# Side-chain replacements in a minibinder against a LexA DNA-binding domain

The binder covered one face of the first helix of its target, a LexA repressor DNA-binding domain-containing protein from Lachnospiraceae. This surface ran from the N-terminus across a nonpolar stretch to a polar end, and included neighboring residues from elsewhere in the fold. All structures and binding outcomes described here were computed, and none was measured.

Target sequence: MKPQHAAIKMAIIEYIQKHGYPPTVREIAKMTGYKSTSSAQGHLVKMFELGILETDEKPGTSRAIRVPGYKFEMR

Starting binder, 90 residues: NNVSFKELEDAYDEFLRLLKEGSSGKSEEEKRAARRRFAERFWILAEKYGLPTGFNSLSELANFLVNELNDDDFKFLASFIIRRLRKLMQ

Folding the sequences together gives this model.
Amino acid sequence: MKPQHAAIKMAIIEYIQKHGYPPTVREIAKMTGYKSTSSAQGHLVKMFELGILETDEKPGTSRAIRVPGYKFEMR
Amino acid sequence: NNVSFKELEDAYDEFLRLLKEGSSGKSEEEKRAARRRFAERFWILAEKYGLPTGFNSLSELANFLVNELNDDDFKFLASFIIRRLRKLMQ
């Protein structure tokens, strides 16, 4: 796992905890300091390949990211 | 839980020191010790404030910071963690 993957994972989990739904790729790029969504998307593709992240939808589907093994408490 | 300004400032200053020591320390032993301490302090605050670390245990977080990152990579991730902690405290 690369340091960028760890940072993205932390950001995604924190976002879900705060909002109750996962962030978009654009929001991930903003939270992690990437200048473009394509840079963030490249890391996300790899994270999906490695099983760090999961999705029930096709890659690129808005707000479809899940983090395996995490339970998120609602309100 | 309320976060005190004193606790926030002490933690922030210590994280900045540990970032510097863990990425620019005088020896590999000094860097490893700073990175382990960074992981320990982050874990404590993360549990206290409900922040996700992205790791299943302190041991996994510490091993990642200590054994799997070069100096630039540690600086990147530690800086990111510090920014998240600071935003939480505002």
């Amino acid at each position: 796992m690369k340091p960028q993957h760890a940072a993205i994972k932390m950001a995604i989990i924190e976002y879900i905890q705060k909002h109750g739904y996962p962030p978009t790729v654009r929001e991930i790029a903003k939270m992690t300091g990437y200048k473009s969504t394509s840079s963030a998307q490249g890391h996300l593709v790899k994270m999906f390949e490695l099983g760090i992240l999961e999705t029930d939808e096709k890659p690129g589907t808005s707000r479809a990211i899940r983090v395996p093994g995490y339970k998120f408490e609602m309100r | 839980n309320n976060v005190s300004f004193k606790e926030l400032e002490d933690a922030y200053d210590e994280f900045l020191r540990l970032l510097k020591e863990g990425s620019s320390g005088k020896s590999e032993e000094e860097k490893r010790a700073a990175r382990r301490r960074f992981a320990e302090r982050f874990w404590i605050l993360a549990e206290k404030y409900g922040l996700p670390t992205g790791f299943n245990s302190l041991s996994e977080l510490a091993n990642f910071l200590v054994n799997e990152l070069n100096d630039d990579d540690f600086k990147f991730l530690a800086s990111f963690i510090i920014r998240r902690l600071r935003k939480l405290m505002q």

Each step made one or two replacements in the incumbent, the best binder up to that point, and was judged against it.

## F64V/F80L

Scoring F64V/F80L suggested much poorer binding. In the starting binder, Phe64 of helix 3 lay against target Met1, Pro3 and Ala6, while Phe80 of helix 4 covered target Ala7, Met10 and Thr32. The variant could not be placed reliably on the target. Shrinking both rings plausibly removed too much nonpolar surface, although their contributions could not be separated. The starting design remained the incumbent.

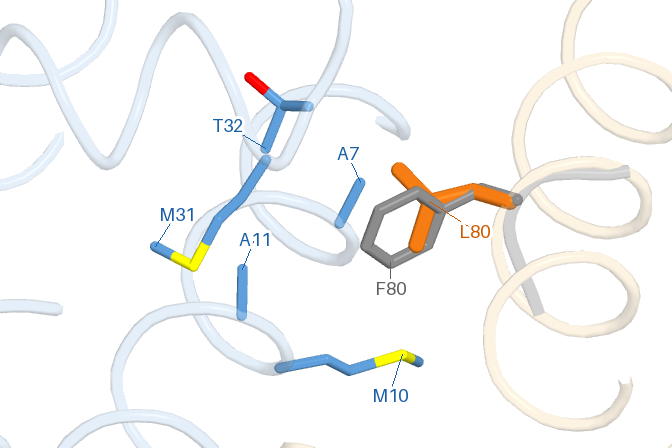
F80L near target Ala7, Met10 and Thr32, with the variant laid onto the earlier pose; in the close-ups, old side chains are gray, new ones orange and target residues blue. Only one of the repeated predictions is pictured each time, with dashes for its possible hydrogen bonds; the discussion ignores those that don't recur across predictions.

## L51F

L51F was predicted to make no appreciable difference to binding and was not kept. Leu51, in a binder loop, had no consistent target contact, and phenylalanine only grazed target Glu14. A nonpolar ring has little to offer a carboxylate.

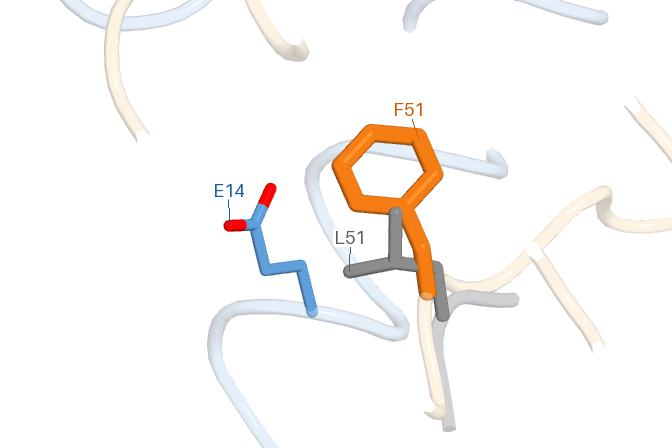
L51F beside target Glu14.

## F55N

Our calculations indicated that F55N disfavored complex formation, so it was discarded. The binder's loop residue Phe55 had rested on target Met1 and Ala6, whereas asparagine made no lasting contact. Binder Pro52 gained target Met10, but Phe64 lost target Pro3. The small amide appeared a poor substitute for a ring on this nonpolar patch.

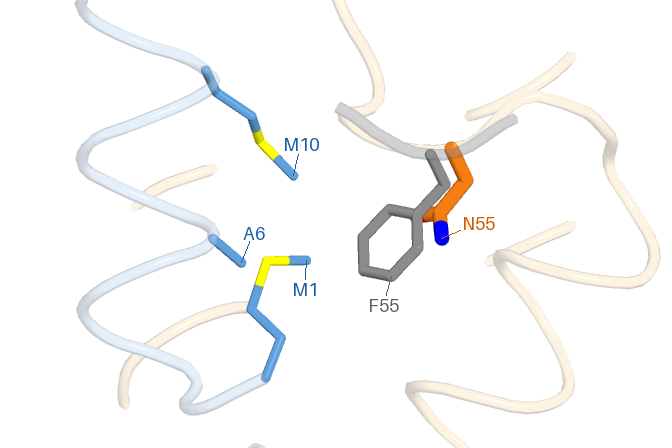
F55N with target Met1, Ala6 and Met10.

## F64L/L77F

Scoring F64L/L77F pointed to poorer binding, and the incumbent stood. Binder Leu64 retained target Met1 but not Pro3 or Ala6. In helix 4, phenylalanine at position 77 kept target Ala6 and traded Ala7 for Met10, which binder Phe55 also reached. Either the reduced coverage or the fit of a bulkier ring could have been responsible.

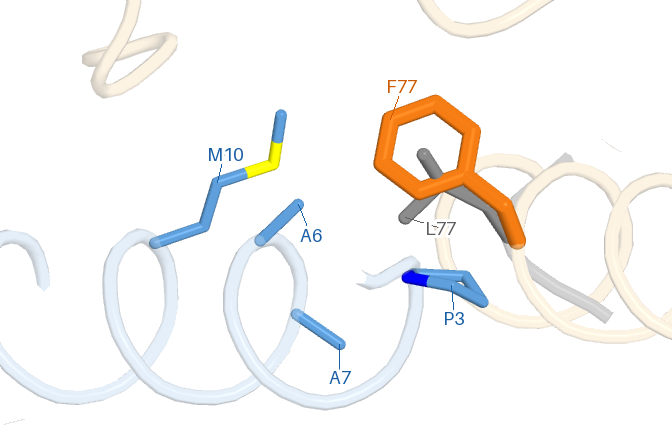
L77F with target Pro3, Ala6, Ala7 and Met10.

## F42M/G50A

F42M/G50A left predicted binding about the same and was not adopted. Before and after replacement, binder position 42 in helix 2 only brushed target Met10, and loop position 50 only brushed target Gln17. Elsewhere, binder Leu51 gained target Met10, while Phe55 lost target Ala6 and Phe64 lost target Pro3.

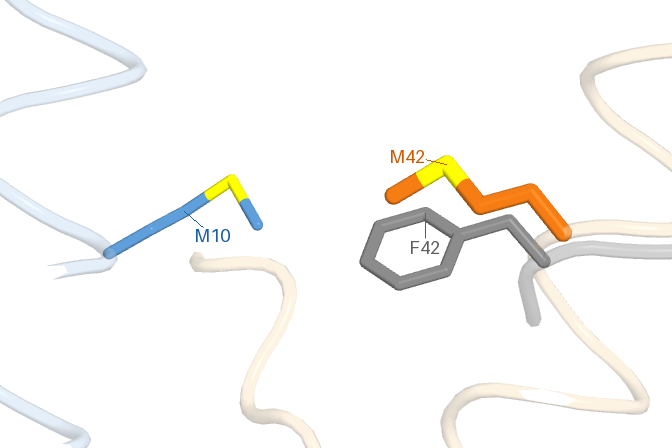
F42M near target Met10.

## P52D/R84K

Our calculations indicated that P52D/R84K worked against complex formation, and the pair was dropped. The binder's loop residue Pro52 had contacted target Ile13, Glu14 and Gln17; aspartate contacted target Ile13 and Tyr70. In helix 4, Lys84 preserved the arginine's salt bridge to target Glu14 but not its contact with Met10, which binder Phe55 picked up. A negative charge near Glu14 may have been unfavorable, but neither replacement was tested alone.

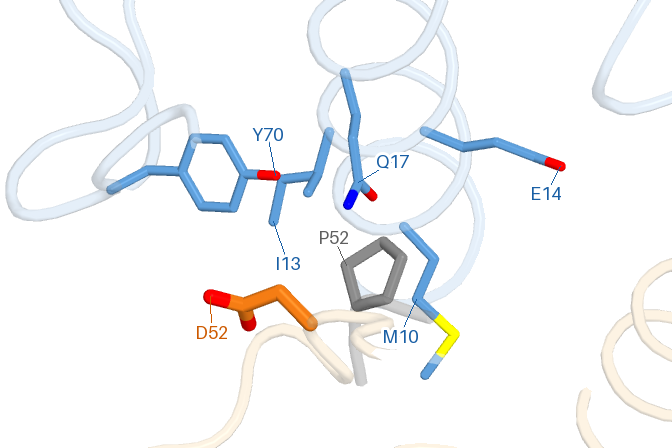
P52D among target Met10, Ile13, Glu14, Gln17 and Tyr70.

## L69Y

Scoring L69Y suggested better binding, and this variant became the incumbent. Like leucine, tyrosine at this binder loop position lay against target Pro3, but it also hydrogen-bonded to the backbone of target Met1. Binder Pro52 and Leu77 gained target Met10, while Phe64 lost target Pro3. Tyrosine seemed suited to the N-terminus because it combines a ring for the proline with a polar tip for the exposed backbone.

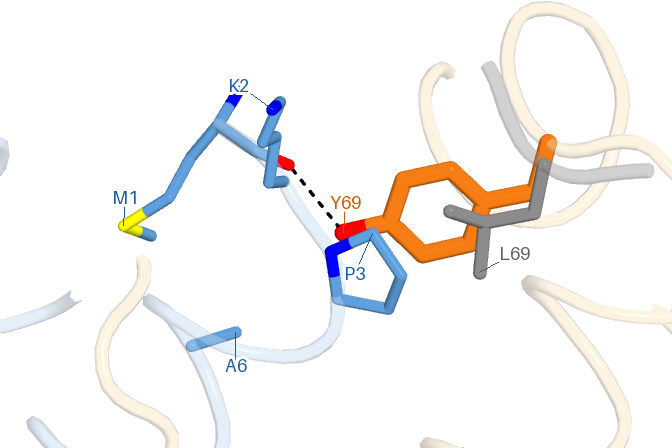
L69Y with target Met1, Lys2, Pro3 and Ala6.

## L77M/L88N

L77M/L88N was predicted to impair binding and was not retained. In binder helix 4, Met77 added target Pro3 to the leucine's contacts with Ala6, Ala7 and Met10. Asn88 hydrogen-bonded to target Glu14, which Leu88 had scarcely reached. These added contacts did not explain the outcome.

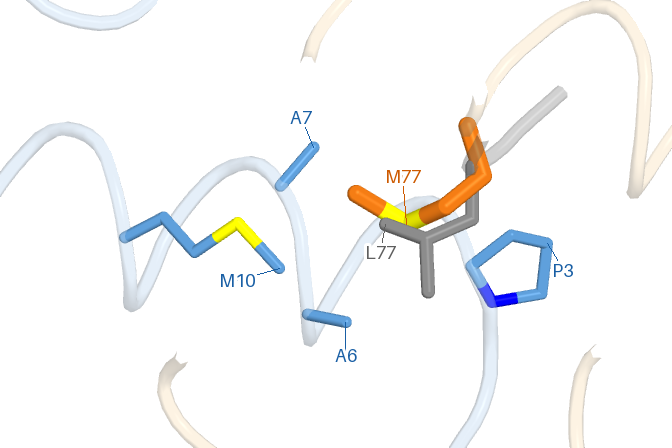
L77M with target Pro3, Ala6, Ala7 and Met10.

## L51Y/F76Y

Our calculations indicated that L51Y/F76Y favored complex formation, and both replacements were carried forward. Binder Tyr51 lay against target Glu14 and hydrogen-bonded to it, where leucine had made no stable contact. In helix 4, Tyr76 covered target Pro3 and Gln4, as phenylalanine had. The binder's Gly50 backbone gained a hydrogen bond to target Gln17, Pro52 shifted from target Met10 to Gln17, and Phe55 reached Met10. Given the neutral L51F result, the Tyr51 hydroxyl was a plausible contributor, though it was not isolated.

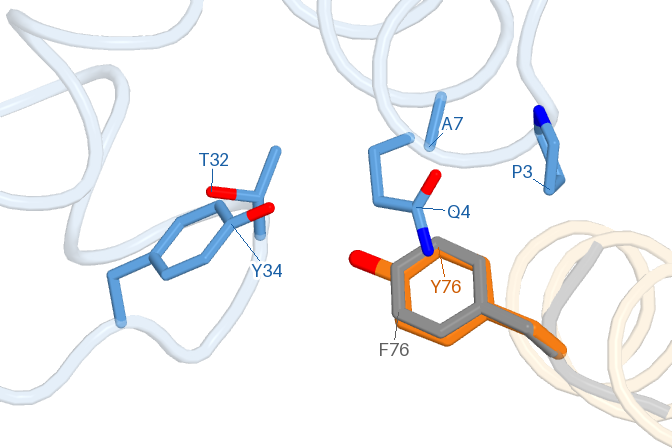
F76Y with target Pro3, Gln4, Ala7, Thr32 and Tyr34.

## Y69L/Y76F

Scoring the double reversion Y69L/Y76F suggested poorer binding, so both tyrosines stayed. Binder Leu69 kept target Pro3 but lost the hydrogen bond to the Met1 backbone. Phe76 added target Ala7 to Pro3 and Gln4, and binder Phe64 gained target Pro3 and Ala6. The extra packing apparently did not compensate. This agreed with the L69Y result but left the value of the Tyr76 hydroxyl unresolved.

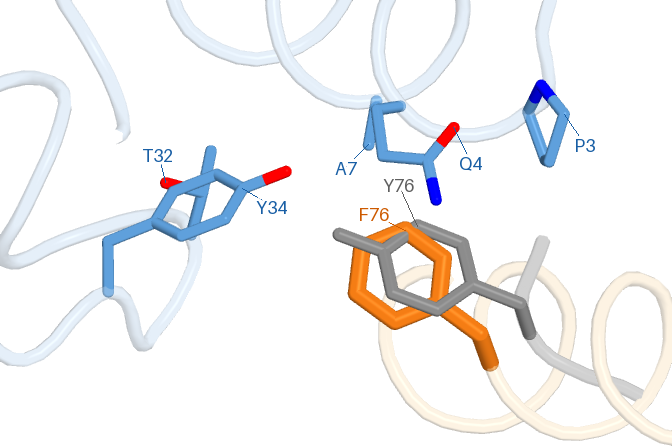
Y76F with target Pro3, Gln4, Ala7, Thr32 and Tyr34.

## A34V/F64L

A34V/F64L was predicted to improve binding, and it supplied the new incumbent. Binder position 34, in helix 2, had no persistent target contact as either alanine or valine. Leu64 only skimmed target Met1, on which Phe64 had rested, and binder Phe55 lost target Met1 and Ala6. The contacts did not account for the gain. F64L had now appeared in pairs with opposite outcomes, so its own effect remained uncertain.

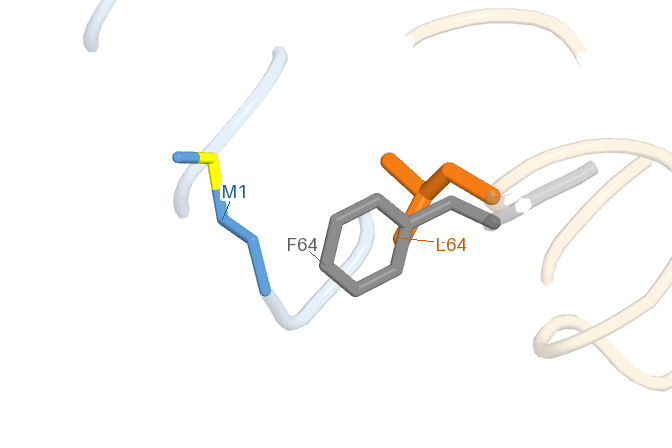
F64L near target Met1.

## Y69L/Y76L

Our calculations indicated that Y69L/Y76L strongly disfavored complex formation, and it was rejected. Binder Tyr69, which by now also contacted target Lys2, had hydrogen-bonded to the Met1 backbone; leucine kept only Pro3. Leu76 likewise kept target Pro3 but lost Gln4. Binder Glu68 took up a hydrogen bond to the target Met1 backbone, and Leu77 lost target Met10. The larger penalty than for Y69L/Y76F suggested that a ring at position 76 mattered, although the incumbents differed.

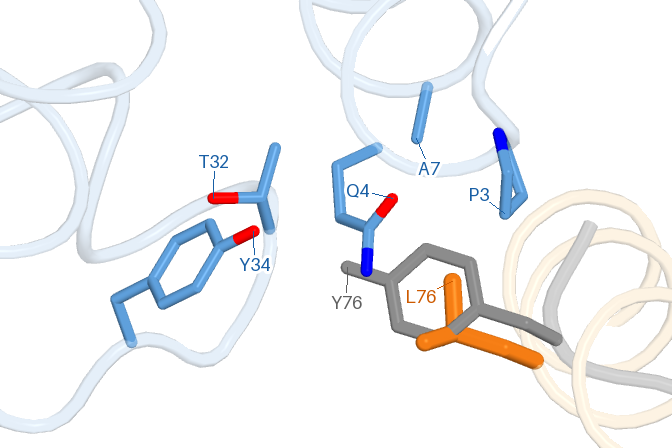
Y76L with target Pro3, Gln4, Ala7, Thr32 and Tyr34.

## D73N/F80L

Scoring D73N/F80L suggested far poorer binding, and the incumbent was unchanged. In binder helix 4, Asp73 had contacted target Pro3, and Phe80 had spanned target Ala7, Met10 and Thr32. No dependable bound arrangement emerged for the variant. Both pairs containing F80L had ended this way, which implicated the lost ring without excluding a role for the lost Asp73 charge.

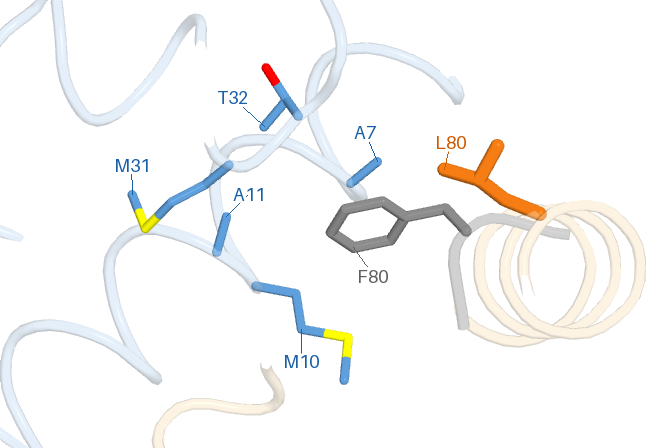
F80L with target Ala7, Met10, Ala11, Met31 and Thr32.

## I81M

I81M had little effect on predicted binding and was not kept. Either side chain at this position in binder helix 4 contacted target Met10, consistent with an exchange of similar nonpolar groups. Binder Tyr51 gained Met10, and Arg83 hydrogen-bonded to the target Met31 backbone. Conversely, binder Phe55 and Leu77 lost Met10, and Gly54 lost its backbone hydrogen bond to target Lys9.

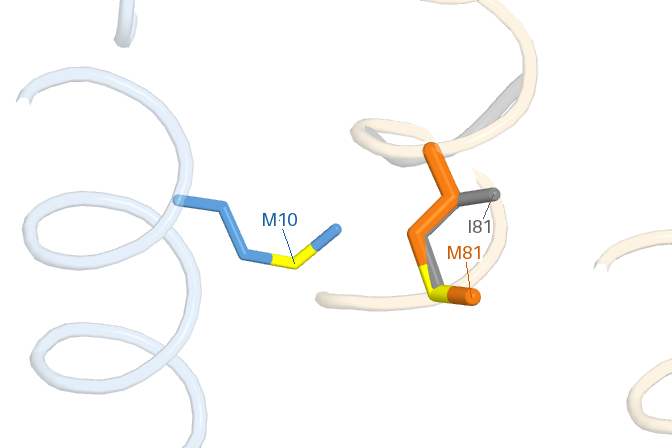
I81M beside target Met10.

## Y69D

Our calculations indicated that Y69D greatly disfavored complex formation, so tyrosine was retained. Binder Tyr69 had covered target Lys2 and Pro3 and hydrogen-bonded to the Met1 backbone; with aspartate, the complex could not be modeled with confidence. The short, charged side chain presumably offered neither the reach nor the nonpolar surface needed, despite the nearby lysine.

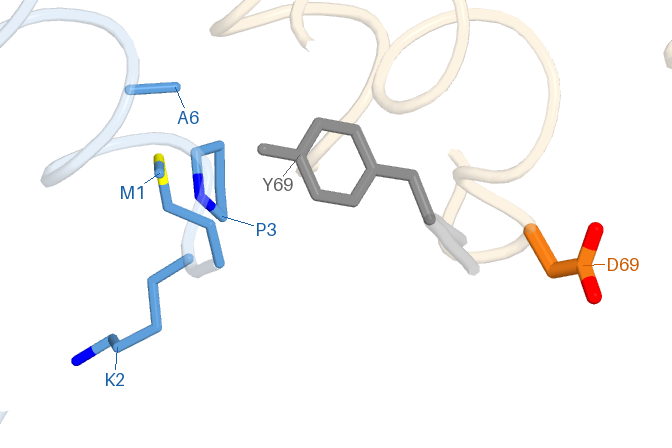
Y69D near target Met1, Lys2, Pro3 and Ala6, with the variant laid onto the earlier pose.

## Y12F

Scoring Y12F suggested essentially unchanged binding, and the incumbent stood. Position 12, in binder helix 1, made no sustained target contact with either ring, so removing the hydroxyl cost no interaction across the interface.

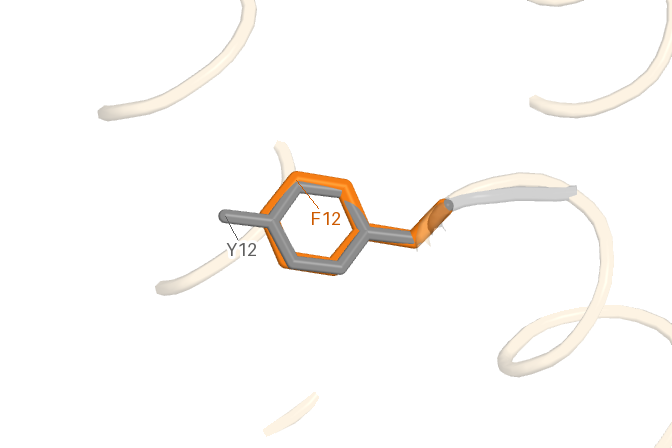
Y12F, with no target residue close enough to be drawn.

## What the target wanted from a binder

The best design carried A34V/L51Y/F64L/L69Y/F76Y. It was predicted to bind far better than the starting design, with a confidently modeled interface.

Final binder: NNVSFKELEDAYDEFLRLLKEGSSGKSEEEKRAVRRRFAERFWILAEKYGYPTGFNSLSELANLLVNEYNDDDFKYLASFIIRRLRKLMQ

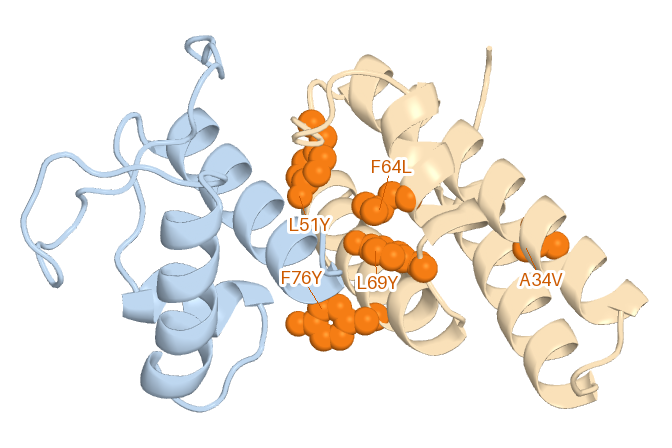
The final complex, with the target pale blue, the binder pale orange and side chains that differ from the start shown as orange spheres.

The predictions favored a nonpolar center with hydrogen bonds at both ends. Binder Phe42, Phe55, Leu77, Phe80 and Ile81 surrounded target Met10, with Leu77 also covering target Ala6 and Ala7. Phenylalanine was preferred to asparagine at position 55, whereas methionine was tolerated at 81. Evidence for keeping Leu77 and Phe80 came only from paired replacements.

At the target's N-terminus, the clearest predicted preference was for binder Tyr69, which both covered Pro3 and bonded to the Met1 backbone. An aromatic residue at binder position 76 also appeared useful, lying over target Pro3 and Gln4 beside binder Asp73.

At the polar end, the favored design engaged target Glu14 through a hydrogen bond from binder Tyr51 and a salt bridge from Arg84. Binder Pro52 rested on target Ile13, Gln17 and Tyr70, and the backbones of Gly50 and Gly54 bonded to target Gln17 and Lys9, respectively.

The predictions argued against short polar side chains at binder positions 55 and 69 and, less directly, against aspartate at 52 or leucine in place of the rings at 76 and 80. Additional contacts alone did not ensure better predicted binding.